The target is a DUF4157 domain-containing protein from Chitinophagaceae.

Target sequence: MLPPQVIVVENAWLAKIAALKMGSQRVAMVVGRRIYLWGVNKADFLQQPAWVKHELAHVAQYQRYGVVKFLILYVFEWIKNGYYNNRFEVEARAAEQVP

Starting nanobody, numbered sequentially along the chain: QVQLVESGGGLVQAGGSLRLSCAASGFTFDRITVHWYRQAPGKEREWVAAITDGDGRTHYADSVKGRFTISRDNAKNTVYLQMNSLKPEDTAVYYCNVRQPGFLLATASYWGQGTQVTVSA

Predicted starting complex, target first:
């Protein structure tokens, strides 16, 4: 189940922009404590525990550093290591593996 | 144009074995964690196993631990799920799933069409 402070937003235009940039149809994107979805509804998203855990790890990262600082750190990691090897994405993928 | 295609499903008697395959195209498989899920009729989709990028570490749901083995062949861009000691409760459609990070903390999710596994008593 989702923590009570986390908000899931379906059919989000922000996630739609991300989907277009990535050439993808099903996207989740976290900003602060909001999980923006495009191409997938809330019920379907919640039935995918690994995906939910991944996005909740990003919510926790935002909470740990604050929105502005975390985004700066994320962009620095992205420039240095790319998306896949970005240490915040590595952490989020590790969170998927916890039951 | 990411594509995932599952194969290897079928009908098998309890105690038997099957090997499922998940073939991928349109991305670099060796840098992606691949998940297997299953869904029985009238039930929610259940996570089964995962194989991580790079080092190939494996993780399993408790219900399949010791019976199922996930592996990958990066040269063929394919992930396998070896299912041994099958039980009727393993009957389900089995799906492979990958997620790809991208644009500003966005994650895209890709699924195959699934392959049916039926285990008769």

All structures and outcomes below are computed by a structural model and remain unverified by measurement.

## Variant 1: positions 33 and 109

Thr33 to Asn in CDR1, with Ser109 to Ala in CDR3, reads as a gain in predicted affinity. Thr33 only grazes the target, whereas the Asn amide hydrogen-bonds to target Glu96 and the backbone of target Arg93. Ala109 preserves serine's backbone pairing with target Arg26 and contact with target Trp51. The new bonds plausibly explain the gain, though neither substitution is tested alone. This variant becomes the reference, the design to beat.

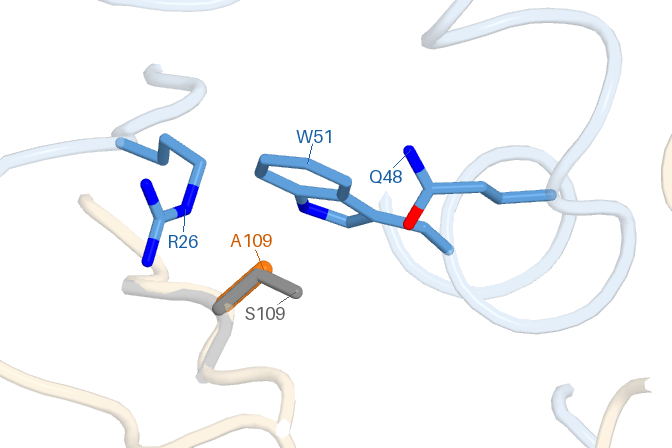
Ser109 to Ala beside target Arg26, Gln48 and Trp51, with the old side chain gray, the new one orange and target residues blue. In every panel, a dashed line is a polar contact in that particular model; the text follows the consensus of the predictions, so the two can differ.

## Variant 2: positions 102 and 108

Against the reference, Gly102 to Tyr and Ala108 to Asn are predicted to leave a much poorer binder. Both larger CDR3 residues press against target Met22 and add hydrogen bonds, but neighboring Phe103 loses its hold on target Ala18 and Tyr83. Extra bulk may displace the loop.

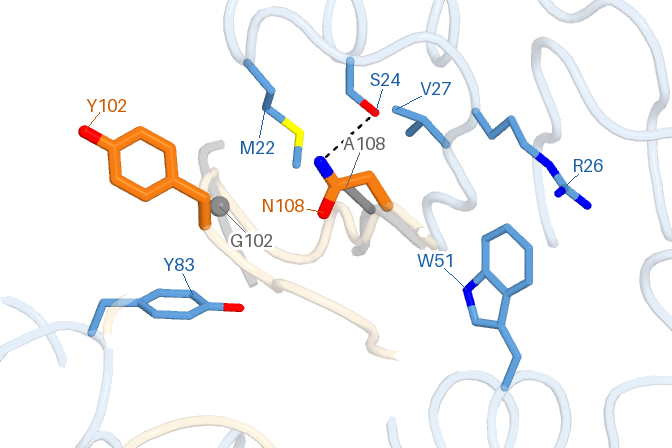
Gly102 to Tyr and Ala108 to Asn near target Met22, Ser24 and Tyr83.

## Variant 3: positions 35 and 107

After His35 to Ile and Thr107 to Tyr, the binder is expected to lose much affinity, and the model cannot place it reliably. In the reference, CDR1's His35 hydrogen-bonds to target Glu96, and CDR3's Thr107 to target His54 and Glu55. Isoleucine cannot make such a bond and tyrosine may be too large, so either could be responsible.

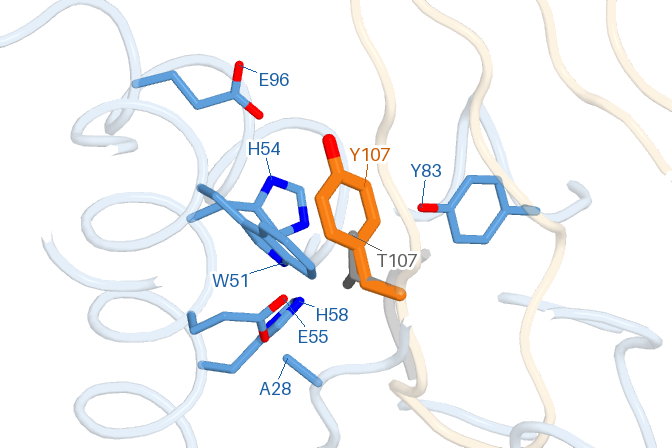
Thr107 to Tyr among target Ala28, Trp51, His54 and Glu55.

## Variant 4: position 52

Checked computationally, Thr52 to Ser in CDR2 looks like an upgrade. Both residues merely brush target Gln97, so direct contact does not explain it. Removing a methyl group may let the binder settle, since its Asp53 now hydrogen-bonds to target Tyr84 and its Arg45 backbone to target Gln47. This becomes the reference.

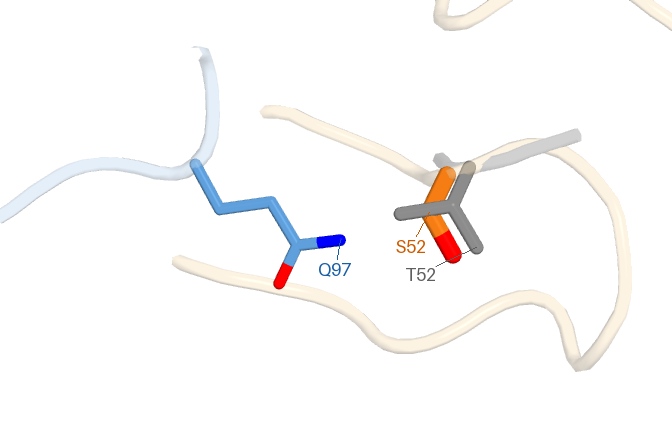
Thr52 to Ser beside target Gln97.

## Variant 5: position 53

Should the binder carry Asp53 to Arg in CDR2, its predicted affinity falls. Aspartate forms a salt bridge with target Arg93 and a hydrogen bond with target Tyr84. Arginine bonds to target Asn85 instead and brings positive charge close to Arg93, probably exchanging attraction for repulsion.

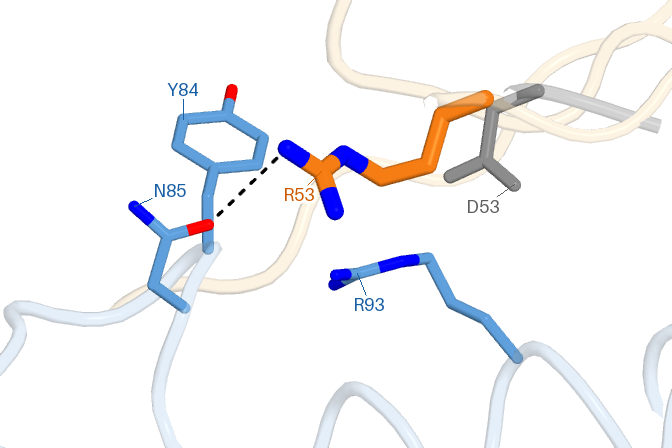
Asp53 to Arg near target Tyr84, Asn85 and Arg93.

## Variant 6: positions 52 and 102

Ser52 to Thr with Gly102 to Tyr gives a worse binder in the model. Thr52 rests against target Gln97 but reverses a favorable substitution. Tyr102 meets target Met22 and lacks the glycine's backbone bond to target Tyr83, while binder Phe103 leaves target Ala18 and Met22. Again, tyrosine seems to disturb its neighbor.

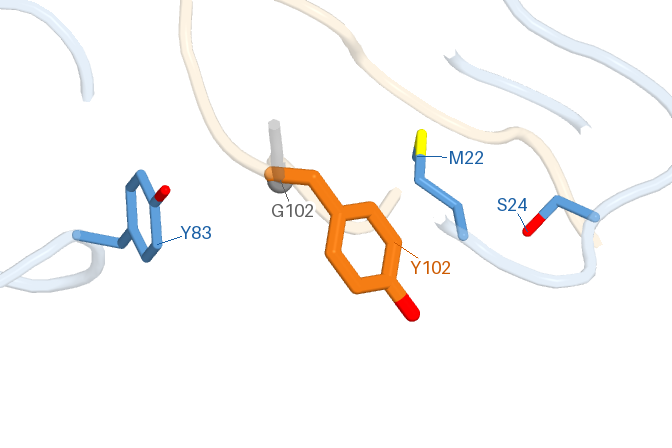
Gly102 to Tyr near target Met22, Ser24 and Tyr83.

## Variant 7: positions 100 and 108

Gln100 to Met and Ala108 to Val, both in CDR3, amount to a large predicted loss in affinity. Met100 gives up glutamine's faint touch on target Met22 and finds no lasting partner. Val108 lies against target Met22 and Ser24, while the binder's Tyr37 and Arg45 lose hydrogen bonds. Position 108 may have little room, although it never changes alone.

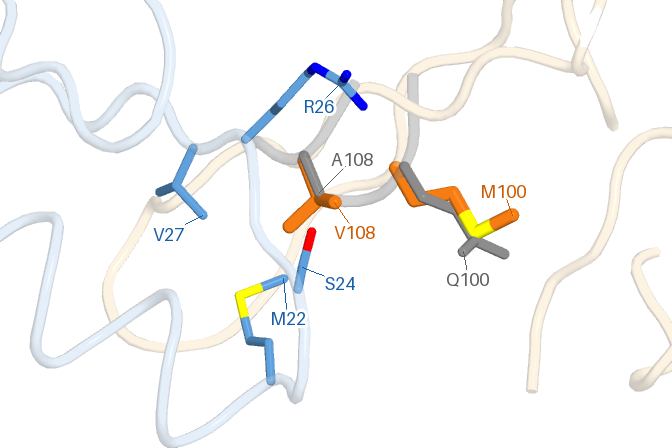
Gln100 to Met and Ala108 to Val, with target Met22, Ser24, Arg26 and Val27.

## Variant 8: position 31

Relative to the reference, Arg31 to Met in CDR1 is predicted to weaken binding. Both side chains lie against target Tyr84, but binder Asp53 loses its hydrogen bond to that tyrosine, and binder His35 its packing with target Glu96. The cost appears to be indirect.

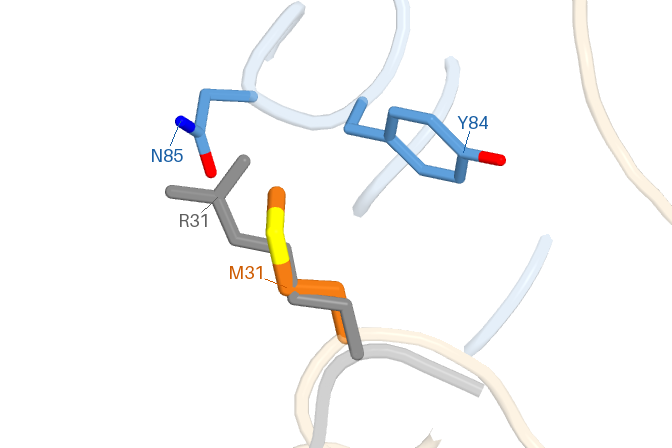
Arg31 to Met beside target Tyr84 and Asn85.

## Variant 9: positions 53 and 101

With Asp53 to Arg and Pro101 to Gly, the binder is expected to show far lower affinity. Arg53 again faces the like charge of target Arg93, and Gly101 abandons proline's contact with target Glu89. The loss exceeds that of Arg53 alone, suggesting that the rigid proline helps shape CDR3.

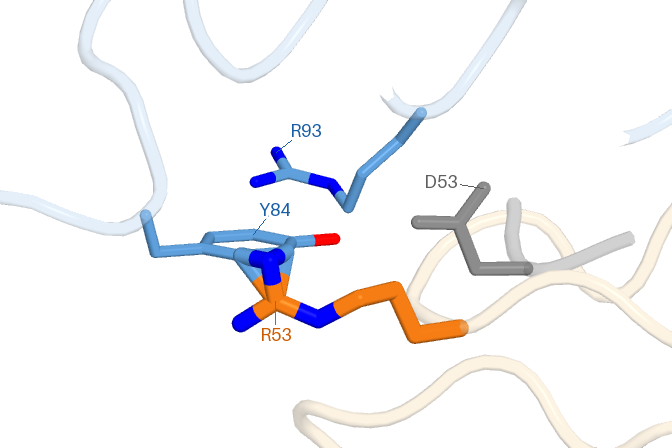
Asp53 to Arg near target Tyr84 and Arg93.

## Variant 10: position 105

In silico, Leu105 to Gly in CDR3 looks roughly neutral. This is surprising, because leucine nestles among target His58, Tyr62, Phe70 and Tyr74. Glycine makes a backbone hydrogen bond to Tyr74, and binder Leu104 reaches target Met29, which may compensate. The reference keeps Leu105.

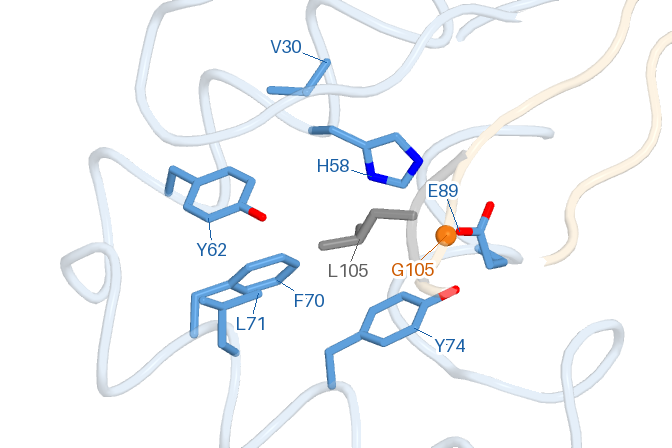
Leu105 to Gly among target His58, Tyr62, Phe70 and Tyr74.

## Variant 11: positions 33 and 100

If the binder takes Asn33 to His and Gln100 to Ile, its modelled affinity drops. His33 retains the bond to the backbone of target Arg93 but lacks the one to target Glu96. Ile100 gains contact with target Tyr84, while binder Asp53 loses its bond there. The added packing apparently cannot replace these polar contacts.

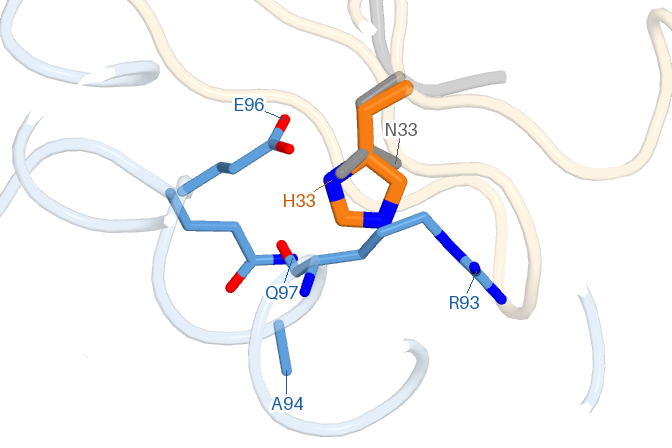
Asn33 to His near target Arg93, Glu96 and Gln97.

## Variant 12: positions 99 and 109

Arg99 to Ile with Ala109 to Ser, both in CDR3, yields a better binder by prediction. Isoleucine forfeits a salt bridge with target Glu96 but still fits against it and target Ala50 and Trp51, a partly nonpolar surface. The restored Ser109 adds hydrogen bonds to target Gln48 and Arg26. Either substitution may supply the gain, and both pass into the new reference.

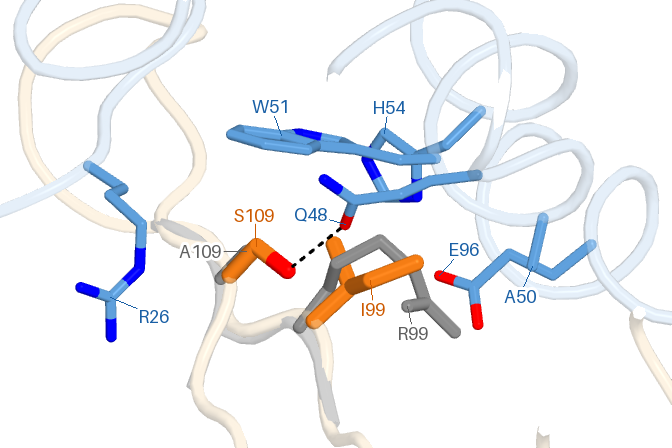
Arg99 to Ile and Ala109 to Ser with target Arg26, Gln48, Ala50, Trp51 and Glu96.

## Variant 13: position 59

His59 to Gln in CDR2 probably makes no real difference to predicted affinity. Both polar side chains lean on target Gln97, so the histidine ring seems dispensable. The reference stands.

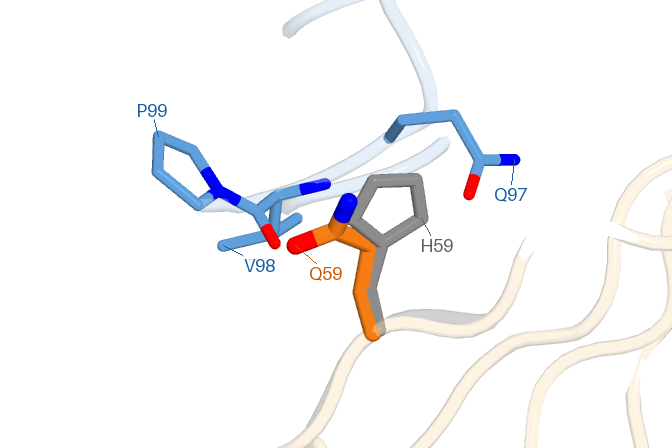
His59 to Gln near target Gln97 and Pro99.

## Variant 14: positions 33 and 110

Compared with the reference, Asn33 to Asp and Tyr110 to Phe are predicted to weaken binding greatly. Asp33 forms a salt bridge with target Arg93, but binder Asp53 loses its own, and the new charge sits near the acidic target Glu96. In CDR3, Phe110 lacks the hydroxyl that bonds to target Ser24. Both changes may contribute.

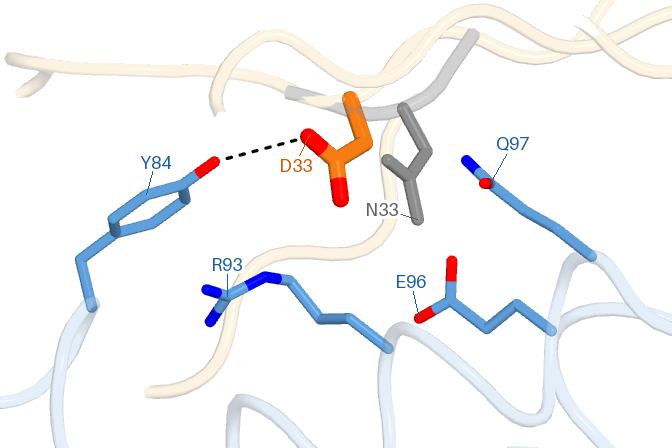
Asn33 to Asp near target Tyr84, Arg93 and Glu96.

## Variant 15: positions 59 and 103

After His59 to Arg and Phe103 to Met, expected affinity stays about level. Arg59 adds a hydrogen bond to target Gln97. Met103 covers target Ala18, Lys21 and Met22 as phenylalanine does, suggesting that this patch accepts a flexible hydrophobic chain as well as a ring. Neither is carried forward.

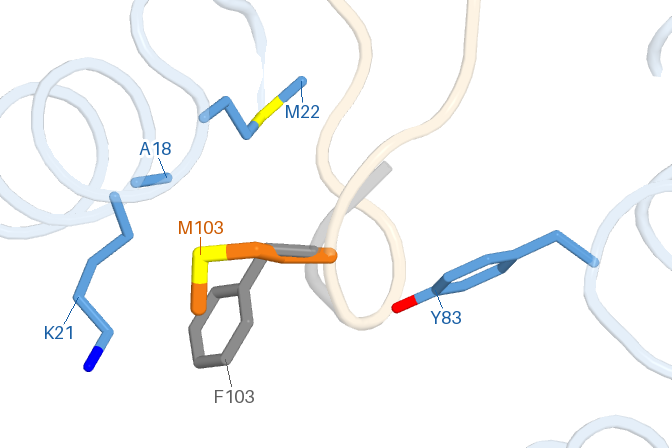
Phe103 to Met against target Ala18, Lys21 and Met22.

## Variant 16: positions 102 and 106

When modelled, Gly102 to Pro with Ala106 to Phe looks like a downgrade. Pro102 touches target Met22 but loses the backbone bond to target Tyr83. Phe106 extends alanine's contact with target Met29 to target Ala18, while binder Phe103 loses Ala18 and target Lys21. The two CDR3 rings may compete for space.

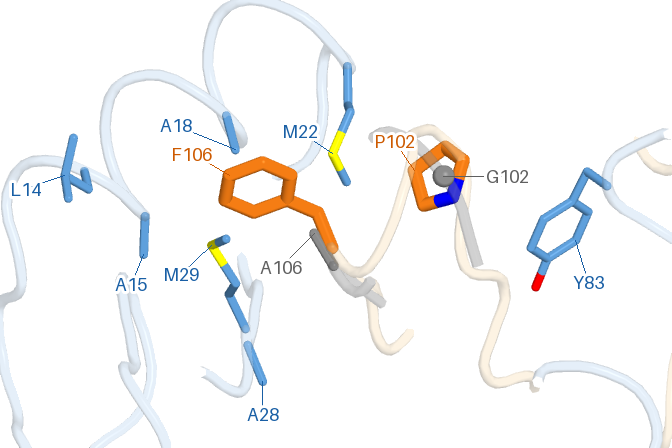
Gly102 to Pro and Ala106 to Phe near target Ala18, Met22, Met29 and Tyr83.

## Variant 17: position 104

Should the binder carry Leu104 to Phe in CDR3, its predicted affinity holds about steady. The backbone bond to target Tyr83 persists and the ring reaches target Leu71 and Tyr74, but binder Pro101 leaves target Glu89, perhaps offsetting that gain. Leu104 is retained.

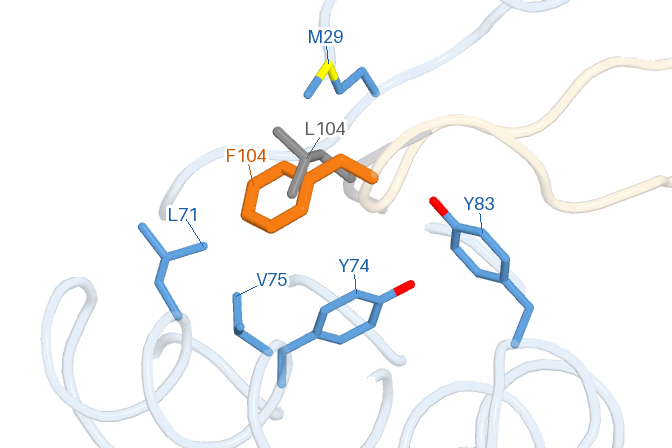
Leu104 to Phe near target Leu71, Tyr74 and Tyr83.

## What the predictions favor

The best design is variant 12, which combines Thr33 to Asn, Thr52 to Ser and Arg99 to Ile. It has a confidently modelled interface and is predicted to bind far better than the start.

Final sequence: QVQLVESGGGLVQAGGSLRLSCAASGFTFDRINVHWYRQAPGKEREWVAAISDGDGRTHYADSVKGRFTISRDNAKNTVYLQMNSLKPEDTAVYYCNVIQPGFLLATASYWGQGTQVTVSA

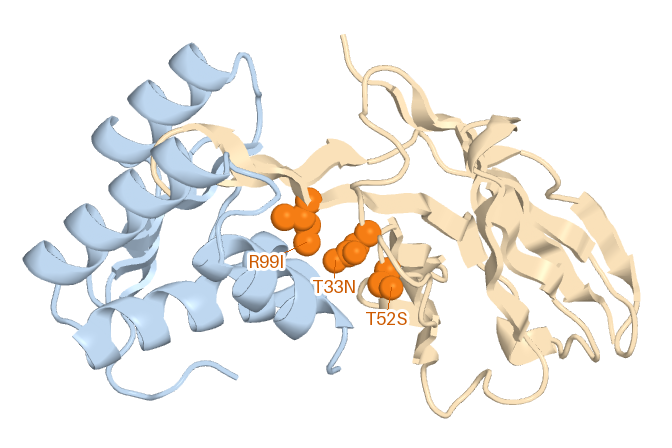
The final complex, with the target pale blue, the binder pale orange and side chains that differ from the start as orange spheres.

The predictions favor a polar network around target Arg93 and Glu96: a neutral amide at binder position 33, histidine at 35 and an acid at 53, supported by a small serine at 52 and arginine at 31.

In CDR3, they favor hydrophobic side chains at 99, against target Ala50 and Trp51, and at 103, against target Ala18 and Met22. Binder Thr107 and Ser109 pair through their backbones with the target strand at Ala28 and Arg26, and their hydroxyls, like that of Tyr110, add hydrogen bonds. Pro101 and the small residues at 102, 106 and 108 appear worth keeping, though the evidence comes from paired substitutions. Positions 59, 104 and 105 tolerate the replacements tried.

The changes to avoid are positive charge beside target Arg93, probably negative charge beside target Glu96, and added CDR3 bulk that gains a contact at a neighbor's expense.